Mutating a minibinder against the ribonuclease P protein

A tyrosine on one of the target's helices sits at the heart of this site, between a small hydrophobic patch and the face of a β-sheet edged by basic residues. The target is the protein component of ribonuclease P from Gemmataceae, and the binder is a 64-residue, three-helix miniprotein. All structures and outcomes here are model predictions, not experimental results.

Target sequence: MDPTRDDRRPLPFPQTLRLKAPAQFQAVYDRKKSVSDERLIVYAGENGLPHARLGVSVSRKVGGAVLRNWYKRLFREAFRLSQHDLPAGVDLIMIPRPGPEPTVVQLQASLVKLAAQAAKRLAAPPRGPAPSPAPPPAPAEARP

Starting binder: DEDDDIVEIAANYAEFLLENYPDITKAEFSRRASDHIADYAGGDAKKASKFESVYSSVWREFRQ

In silico complex, binder last:
């Protein structure tokens, strides 16, 4: 039940949506902005484009080549299916966390959430303690 | 869980270096890997030690 792919927003995965060159990965790693949930770690860096791009990194510590290639295919599929729900202007590196093998739907949910979080951190000026709420204090407020 | 993120962050960056710089020396590898995680480790000696353990493991694995 996916007739809308034919008429509305196609979900291709061209090379323009991929990080391929080592320098592209390096730029994202150098930005040092990562966010995570129970399934993924996502690095993000600015790219200046009207869309997101994906790099996939699956360590040998995850397992053998067959399992690593399976993760890479799942990650690419989750990105492909989510591409119109991701923030523009960011390059993303997806890294799996240890745990149960995820489904594509779970990875989509994680990716959309984490990419939005990472994009906000990239765009925001230093937010420091100003939005760090102590709840409204009891009658006397003291900060030692 | 944060410690698990350290392992995955370090392993993935270390493997990236070794895949893309096959002639890298151990000294240069260690220096680049440490520079990558410096802000993430935040001066925490336990985190730094864990990163170093992961780097050594990756280096050894690629040399096999």
């Amino acid at each position: 039940m996916d007739p809308t792919r034919d008429d509305r927003r196609p979900l291709p995965f061209p090379q323009t949506l991929r990080l391929k060159a080592p320098a592209q990965f390096q730029a994202v790693y150098d930005r040092k902005k990562s966010v995570s949930d129970e399934r993924l770690i996502v690095y993000a860096g600015e790219n200046g484009l009207p869309h997101a791009r994906l790099g996939v990194s699956v360590s040998r510590k995850v397992g053998g080549a067959v399992l690593r290639n399976w993760y890479k295919r799942l990650f690419r599929e989750a990105f492909r299916l989510s591409q119109h729900d991701l923030p523009a202007g960011v390059d993303l590196i997806m890294i799996p966390r240890p745990g149960p093998e995820p489904t594509v739907v779970q990875l989509q949910a994680s990716l959309v959430k984490l990419a939005a979080q990472a994009a906000k951190r990239l765009a925001a000026p230093p937010r420091g303690p100003a939005p760090s709420p102590a709840p409204p204090p009891a009658p006397a407020e003291a900060r030692p | 869980d944060e410690d698990d993120d350290i392992v995955e962050i370090a392993a993935n960056y270390a493997e990236f270096l070794l895949e893309n710089y096959p002639d890298i020396t151990k000294a240069e590898f260690s220096r680049r890997a440490s520079d990558h995680i410096a802000d993430y480790a935040g001066g925490d000696a336990k985190k730094a030690s864990k990163f170093e353990s992961v780097y050594s493991s990756v280096w050894r694995e690629f040399r096999q």

The binder's first helix runs along the site, with its second helix alongside near target Y29. Every mutation is made in the binder, and each variant is compared with the current lead, initially the starting design.

1. The first variant combines N12F, E15Q, H36F and S57G, and is expected to be a much weaker binder. In the lead, N12 and E15 on helix 1 hydrogen-bond to the target's S57–R60 stretch, and H36 on helix 2 to target Y43, while the binder's own S57 only grazes the target. The model cannot place the variant reliably, and no single mutation can be blamed.

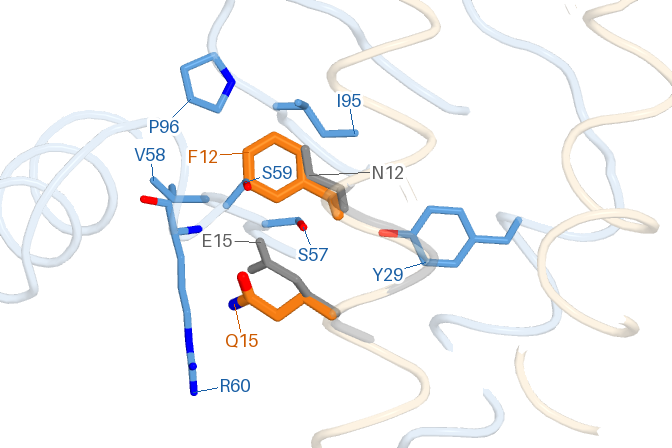
N12F and E15Q on the earlier design's pose, near target S57, S59, R60 and I95, with old side chains gray, new ones orange and target residues blue. These views use one predicted model apiece and draw its polar contacts as dashes; the description keeps to bonds found in a majority of the models.

2. With Y13W, the design is far less likely to bind, by the model. On helix 1, Y13 hydrogen-bonds to target Q26 and rests against target Y29. Tryptophan keeps the Y29 contact but loses the bond, and binder D5 and H36 slip off target I41 and Y29, respectively. The larger ring, which lacks a hydroxyl, probably fits this spot poorly.

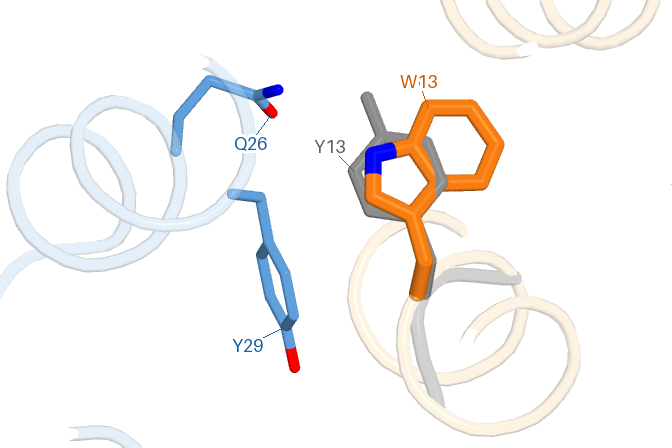
Y13W beside target Q26 and Y29.

3. N12D alone gives a design expected to bind far more weakly. N12 hydrogen-bonds to target S57 and the backbone of S59 while lying against I95; with aspartate, no dependable complex emerges. The two side chains have nearly the same shape, so the likely cost is a negative charge shielded from water beside a hydrophobic residue.

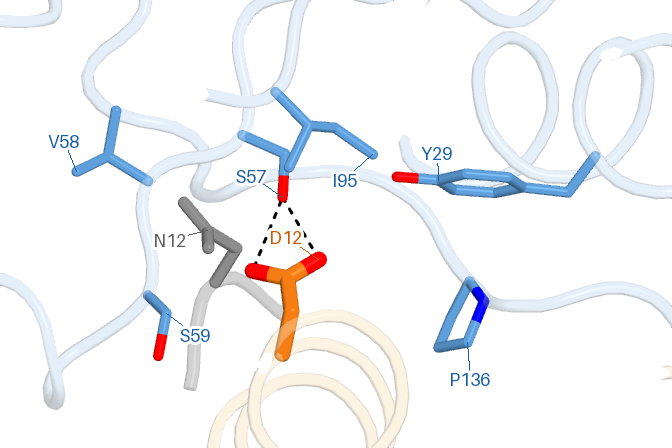
N12D among target Y29, S57, S59 and I95.

4. Together, Y13F, F16L, Y40Q and V54F make binding much less likely in the model. Y13 loses the hydroxyl that reaches target Q26, and F16 gives up a ring nestled among target P22, F25, Q26 and Y29. Binder Y40 and V54 are only peripheral. The helix 1 changes are the natural suspects, but the variant's placement is too uncertain to tell.

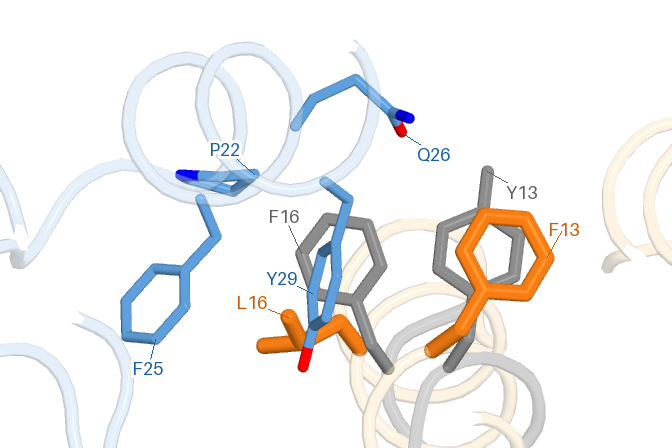
F16L and Y13F on the earlier design's pose, near target P22, F25, Q26 and Y29.

5. A much weaker binder is expected from D4N, D5N, N12Y and Y13E. These neutralize the acidic start of helix 1, where D5 forms a salt bridge with target R97, add bulk at position 12, and replace the ring against target Y29 with a charge. Any of these could explain why the model finds no convincing arrangement.

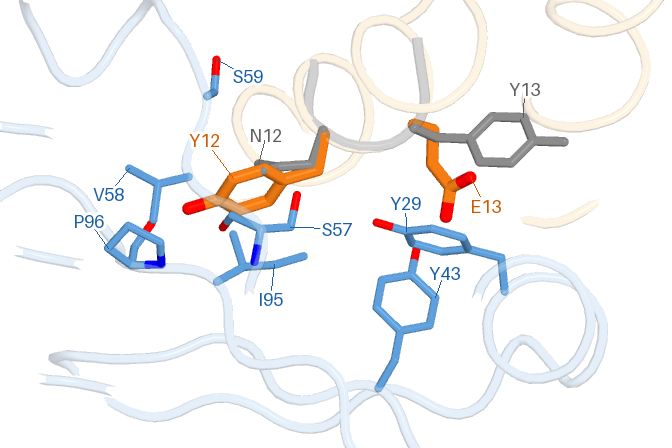
N12Y and Y13E on the earlier design's pose, near target Y29, Y43, S57 and I95.

6. N20M leaves the design less likely to bind, by the model. N20, at the end of helix 1, touches target P22, and methionine reaches F25 as well. Further along, however, binder I9 loses target I41. Extra hydrophobic contact at one end may come at the price of how the whole helix sits.

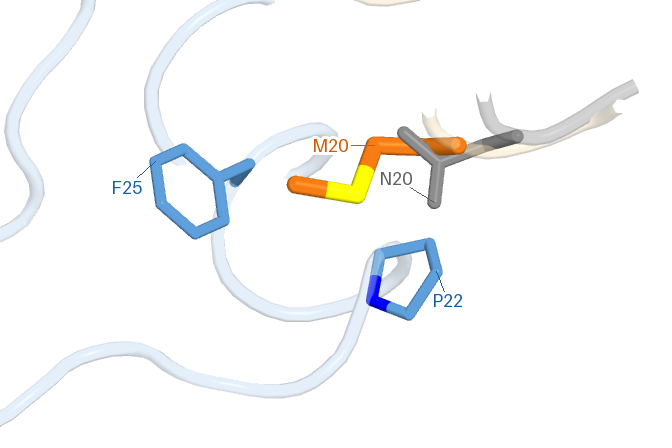
N20M beside target P22 and F25.

7. The Y40K variant is expected to be a stronger binder and becomes the current lead. Y40, on helix 2, only brushes target S34, whereas lysine hydrogen-bonds to it. A flexible chain with a polar tip seems to suit this edge of the sheet better than a rigid ring.

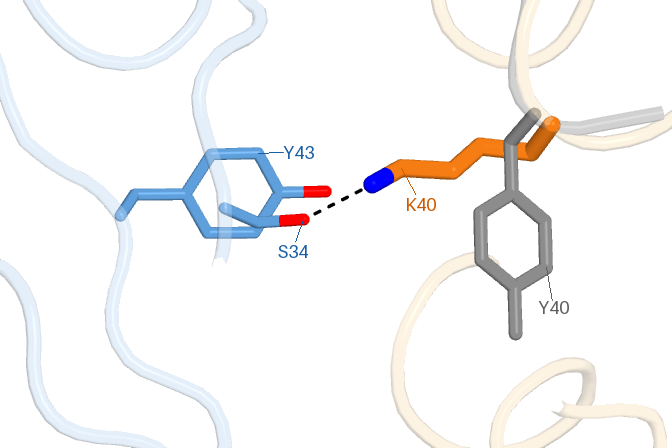
Y40K near target S34 and Y43, with the old binder laid onto the new pose.

8. Adding A11K lowers the modelled likelihood of binding. Both alanine and lysine at this helix 1 position lie against target K61, and binder I9 even gains contact with target Y43. The contacts thus show no loss, though repulsion between the neighboring lysines is a plausible cause.

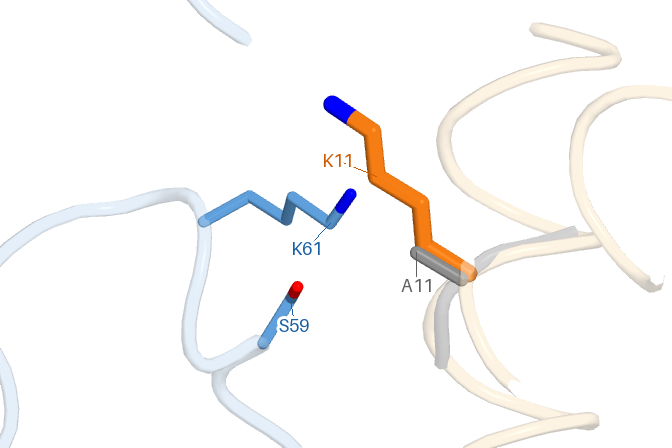
A11K beside target S59 and K61.

9. Next come D5E, Y13L, F16L and Y21I, a set expected to weaken binding greatly. It lengthens the acid paired with target R97 and strips the rings from Y13, F16 and Y21, a loop residue that touches target P22 and hydrogen-bonds to Q26. No trustworthy complex results. Leucine and isoleucine may cover the target helix too thinly, although the mutations cannot be separated.

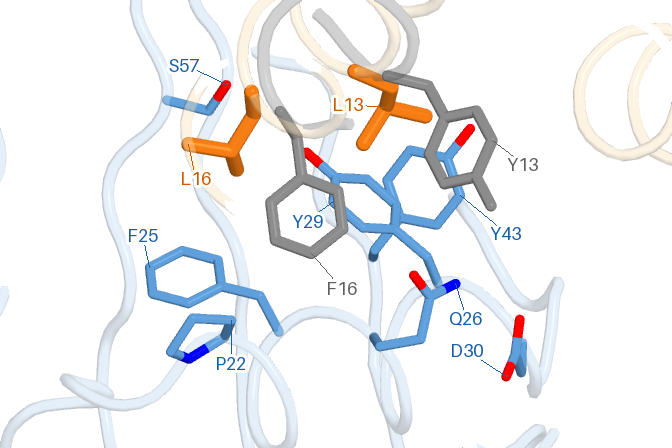
F16L and Y13L on the earlier design's pose, near target P22, F25, Q26 and Y29.

10. N12S is about as likely to bind as the current lead, by the model, and is not kept. Serine retains the bond to target S57 and the contact with I95, and trades the bond to the S59 backbone for one to Y29. A small, neutral side chain appears to be enough here.

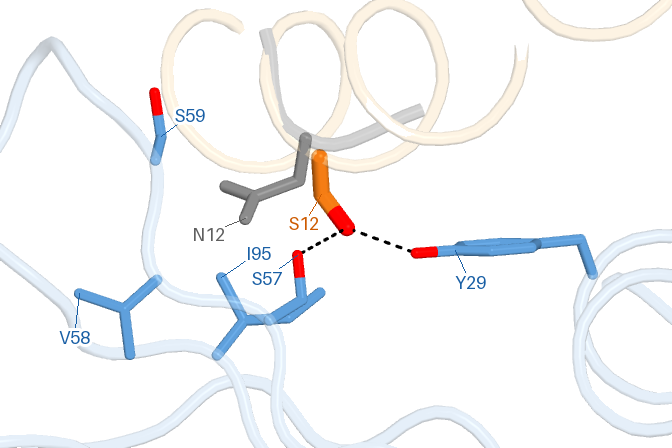
N12S among target Y29, S57, S59 and I95.

11. Expected binding is essentially unchanged by A45P, so the lead stays. Neither alanine nor proline makes lasting contact with the target. Position 45 lies near the start of helix 3, where proline is generally easier to accommodate than in mid-helix.

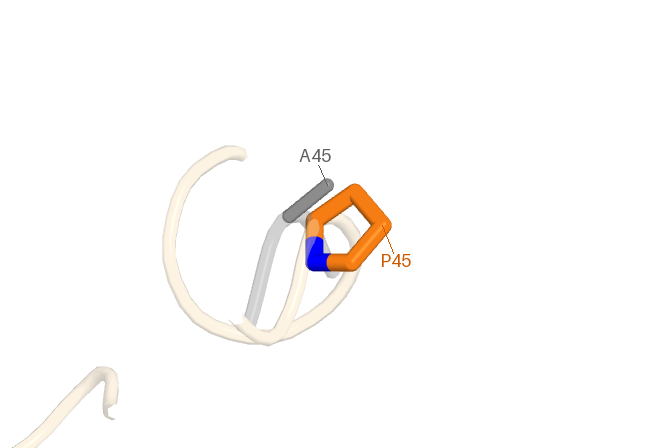
A45P, with no target residue close enough to be drawn.

12. The combination of E2V, D5E, N12Y and V54T is much less likely to bind, by the model. Binder E2 and V54 make little or no contact, but D5 pairs with target R97 and N12 lies against target S57, S59 and I95. As in the earlier variants with a ring at position 12, the placement is unreliable. Crowding is a reasonable guess, though no ring is tested there alone.

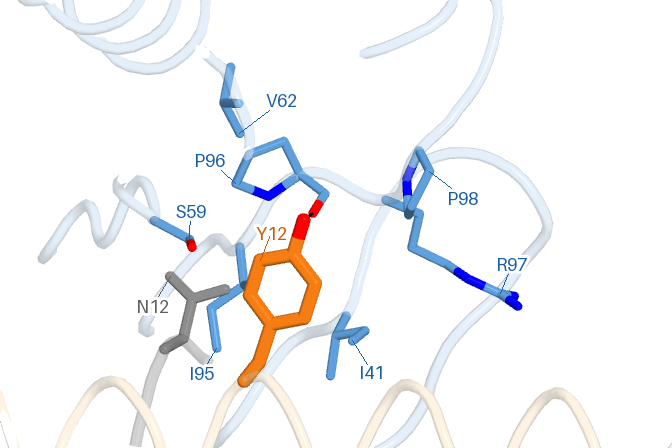
N12Y with target S59, V62, I95 and P96 among the residues drawn.

13. E8M, N12S, A14G and F62L together yield an expected stronger binder, which takes over as the current lead. On helix 1, E8 touches target I41 and P98, while methionine lies against K61, V62 and P98. S12 keeps only the contact with target I95, position 14 stays clear of the target, and L62 on helix 3 meets target R60 as F62 did. Binder E19 gains a salt bridge to R60, while D5 loses its bond to target S36. Methionine plausibly suits this largely nonpolar patch, but the gain belongs to the whole set.

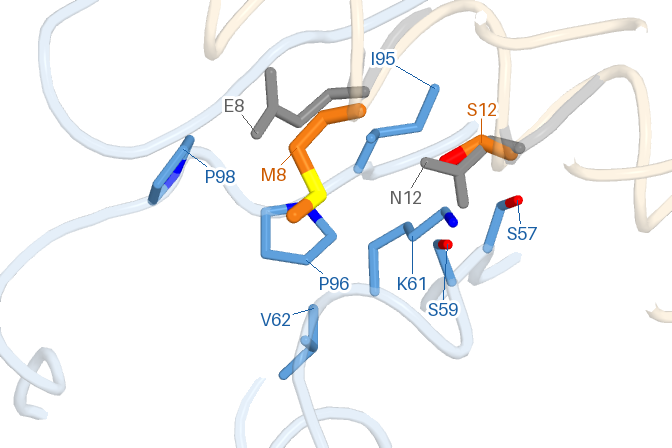
E8M and N12S near target S57, K61, V62, I95 and P98.

14. With I24K, a far weaker binder is expected. This loop position has no persistent target contact before or after, yet binder D5 no longer lies against target R97, and binder R32 loses a hydrogen bond to target Q26. The contacts do not explain so large an effect; isoleucine may help hold the binder's own helices together.

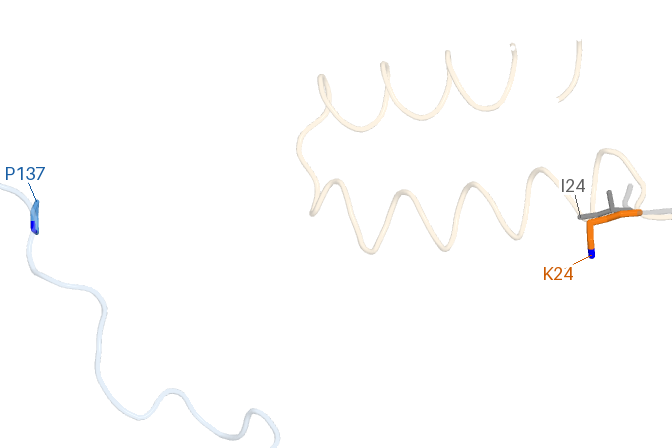
I24K with target P137.

15. H36Q makes the design more likely to bind, by the model, and is carried forward. On helix 2, histidine hydrogen-bonds to target Y43; glutamine instead bonds to the backbone of Y29 and lies against K32. Binder Y13 settles onto target Q26, and M8 shifts from target K61 and V62 toward P96. The flexible amide may let the binder seat better against the target helix.

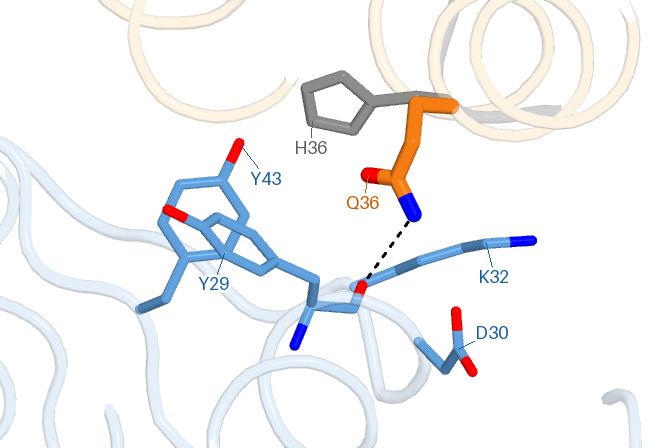
H36Q among target Y29, D30, K32 and Y43.

16. The S12L variant is expected to be a weaker binder. Serine touches only target I95, whereas leucine also presses on S57, V58 and S59. More contact does not help, probably because a bulky, nonpolar side chain crowds this partly polar strand.

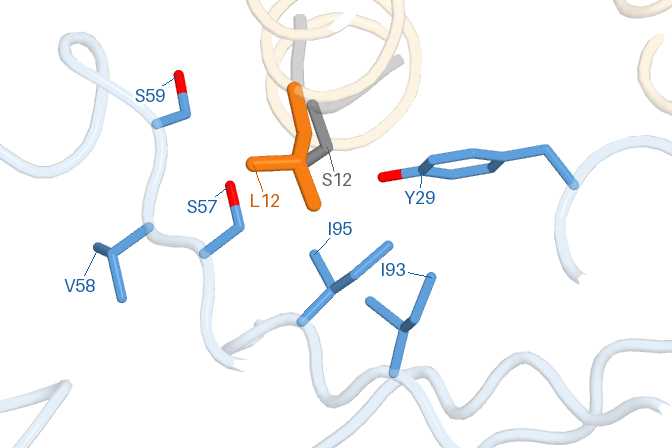
S12L among target S57, V58, S59 and I95.

17. Binding becomes far less likely in the model with E15D, L17V, E19F and E28F. The shorter D15 gains a salt bridge to target R60 but loses the hydrogen bond to S59, and F19 gives up the salt bridge that E19 makes with R60. Binder V17 and F28 stay off the target. The altered polar network may be responsible, as may changes within the binder's fold.

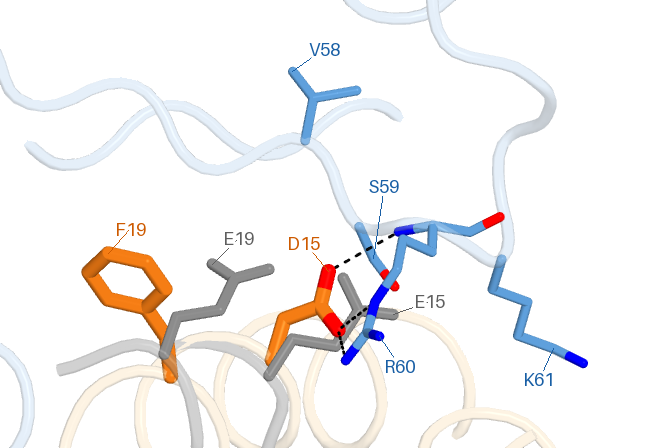
E15D and E19F near target S59, R60 and K61.

18. V7P, E19Q, E28D and R32L leave expected binding about level, and the lead is retained. P7 touches target K61 as valine does, and D28 stays off the target. L32 meets P136 in the target's proline-rich tail, where R32 only skimmed Q26. Q19 drops the salt bridge to target R60, suggesting that it is dispensable unless the other changes compensate.

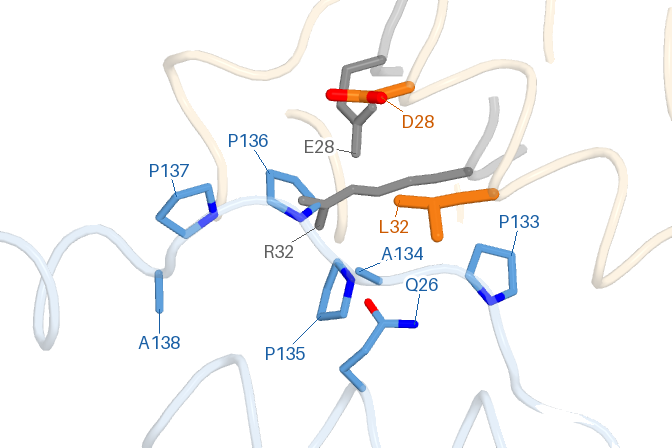
R32L and E28D near target Q26 and the tail around P136.

19. A variant carrying D5A, E15D, E19M and E61F is expected to be a much weaker binder. It removes the salt bridges from binder D5, E19 and E61 to target R97, R60 and K61, respectively. D15 again pairs with R60 but misses the bond to S59, and new backbone hydrogen bonds from binder A11 and L62 do not make up the difference. Stripping acids from opposite a basic surface is a plausible cause, though none is isolated.

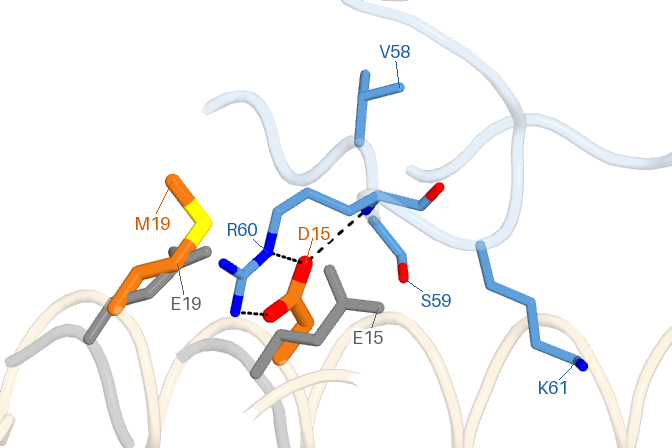
E15D and E19M near target S59, R60 and K61.

The best design overall is variant 15, which carries E8M, N12S, A14G, H36Q, Y40K and F62L. It is expected to be a far stronger binder than the start, and its interface is predicted with confidence.

Final binder: DEDDDIVMIAASYGEFLLENYPDITKAEFSRRASDQIADKAGGDAKKASKFESVYSSVWRELRQ

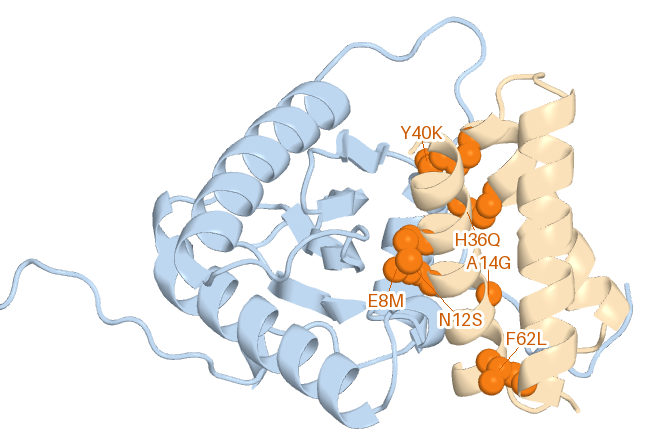
The whole final complex, with the target pale blue, the binder pale orange and side chains that differ from the start as orange spheres.

The predictions favor a binder whose first helix carries most of the interface. Against target P22, F25, Q26 and Y29, they favor Y13 and F16, although F16 is only ever changed alongside other residues. Position 12, over target I95, does best with a small, neutral, polar side chain such as serine or asparagine. I9 covers target I41, and M8, introduced as part of a set, covers P96 and P98.

Around that core, the favored design keeps E15 for target S59 and R60, and the acids D5 and E61 for R97 and K61. On helix 2, the predictions prefer flexible polar residues: Q36 for the backbone of target Y29 and K40 for S34. They argue against bulk or negative charge at position 12, tryptophan at 13, methionine at 20, lysine at 11 or 24, and removing several interface acids at once.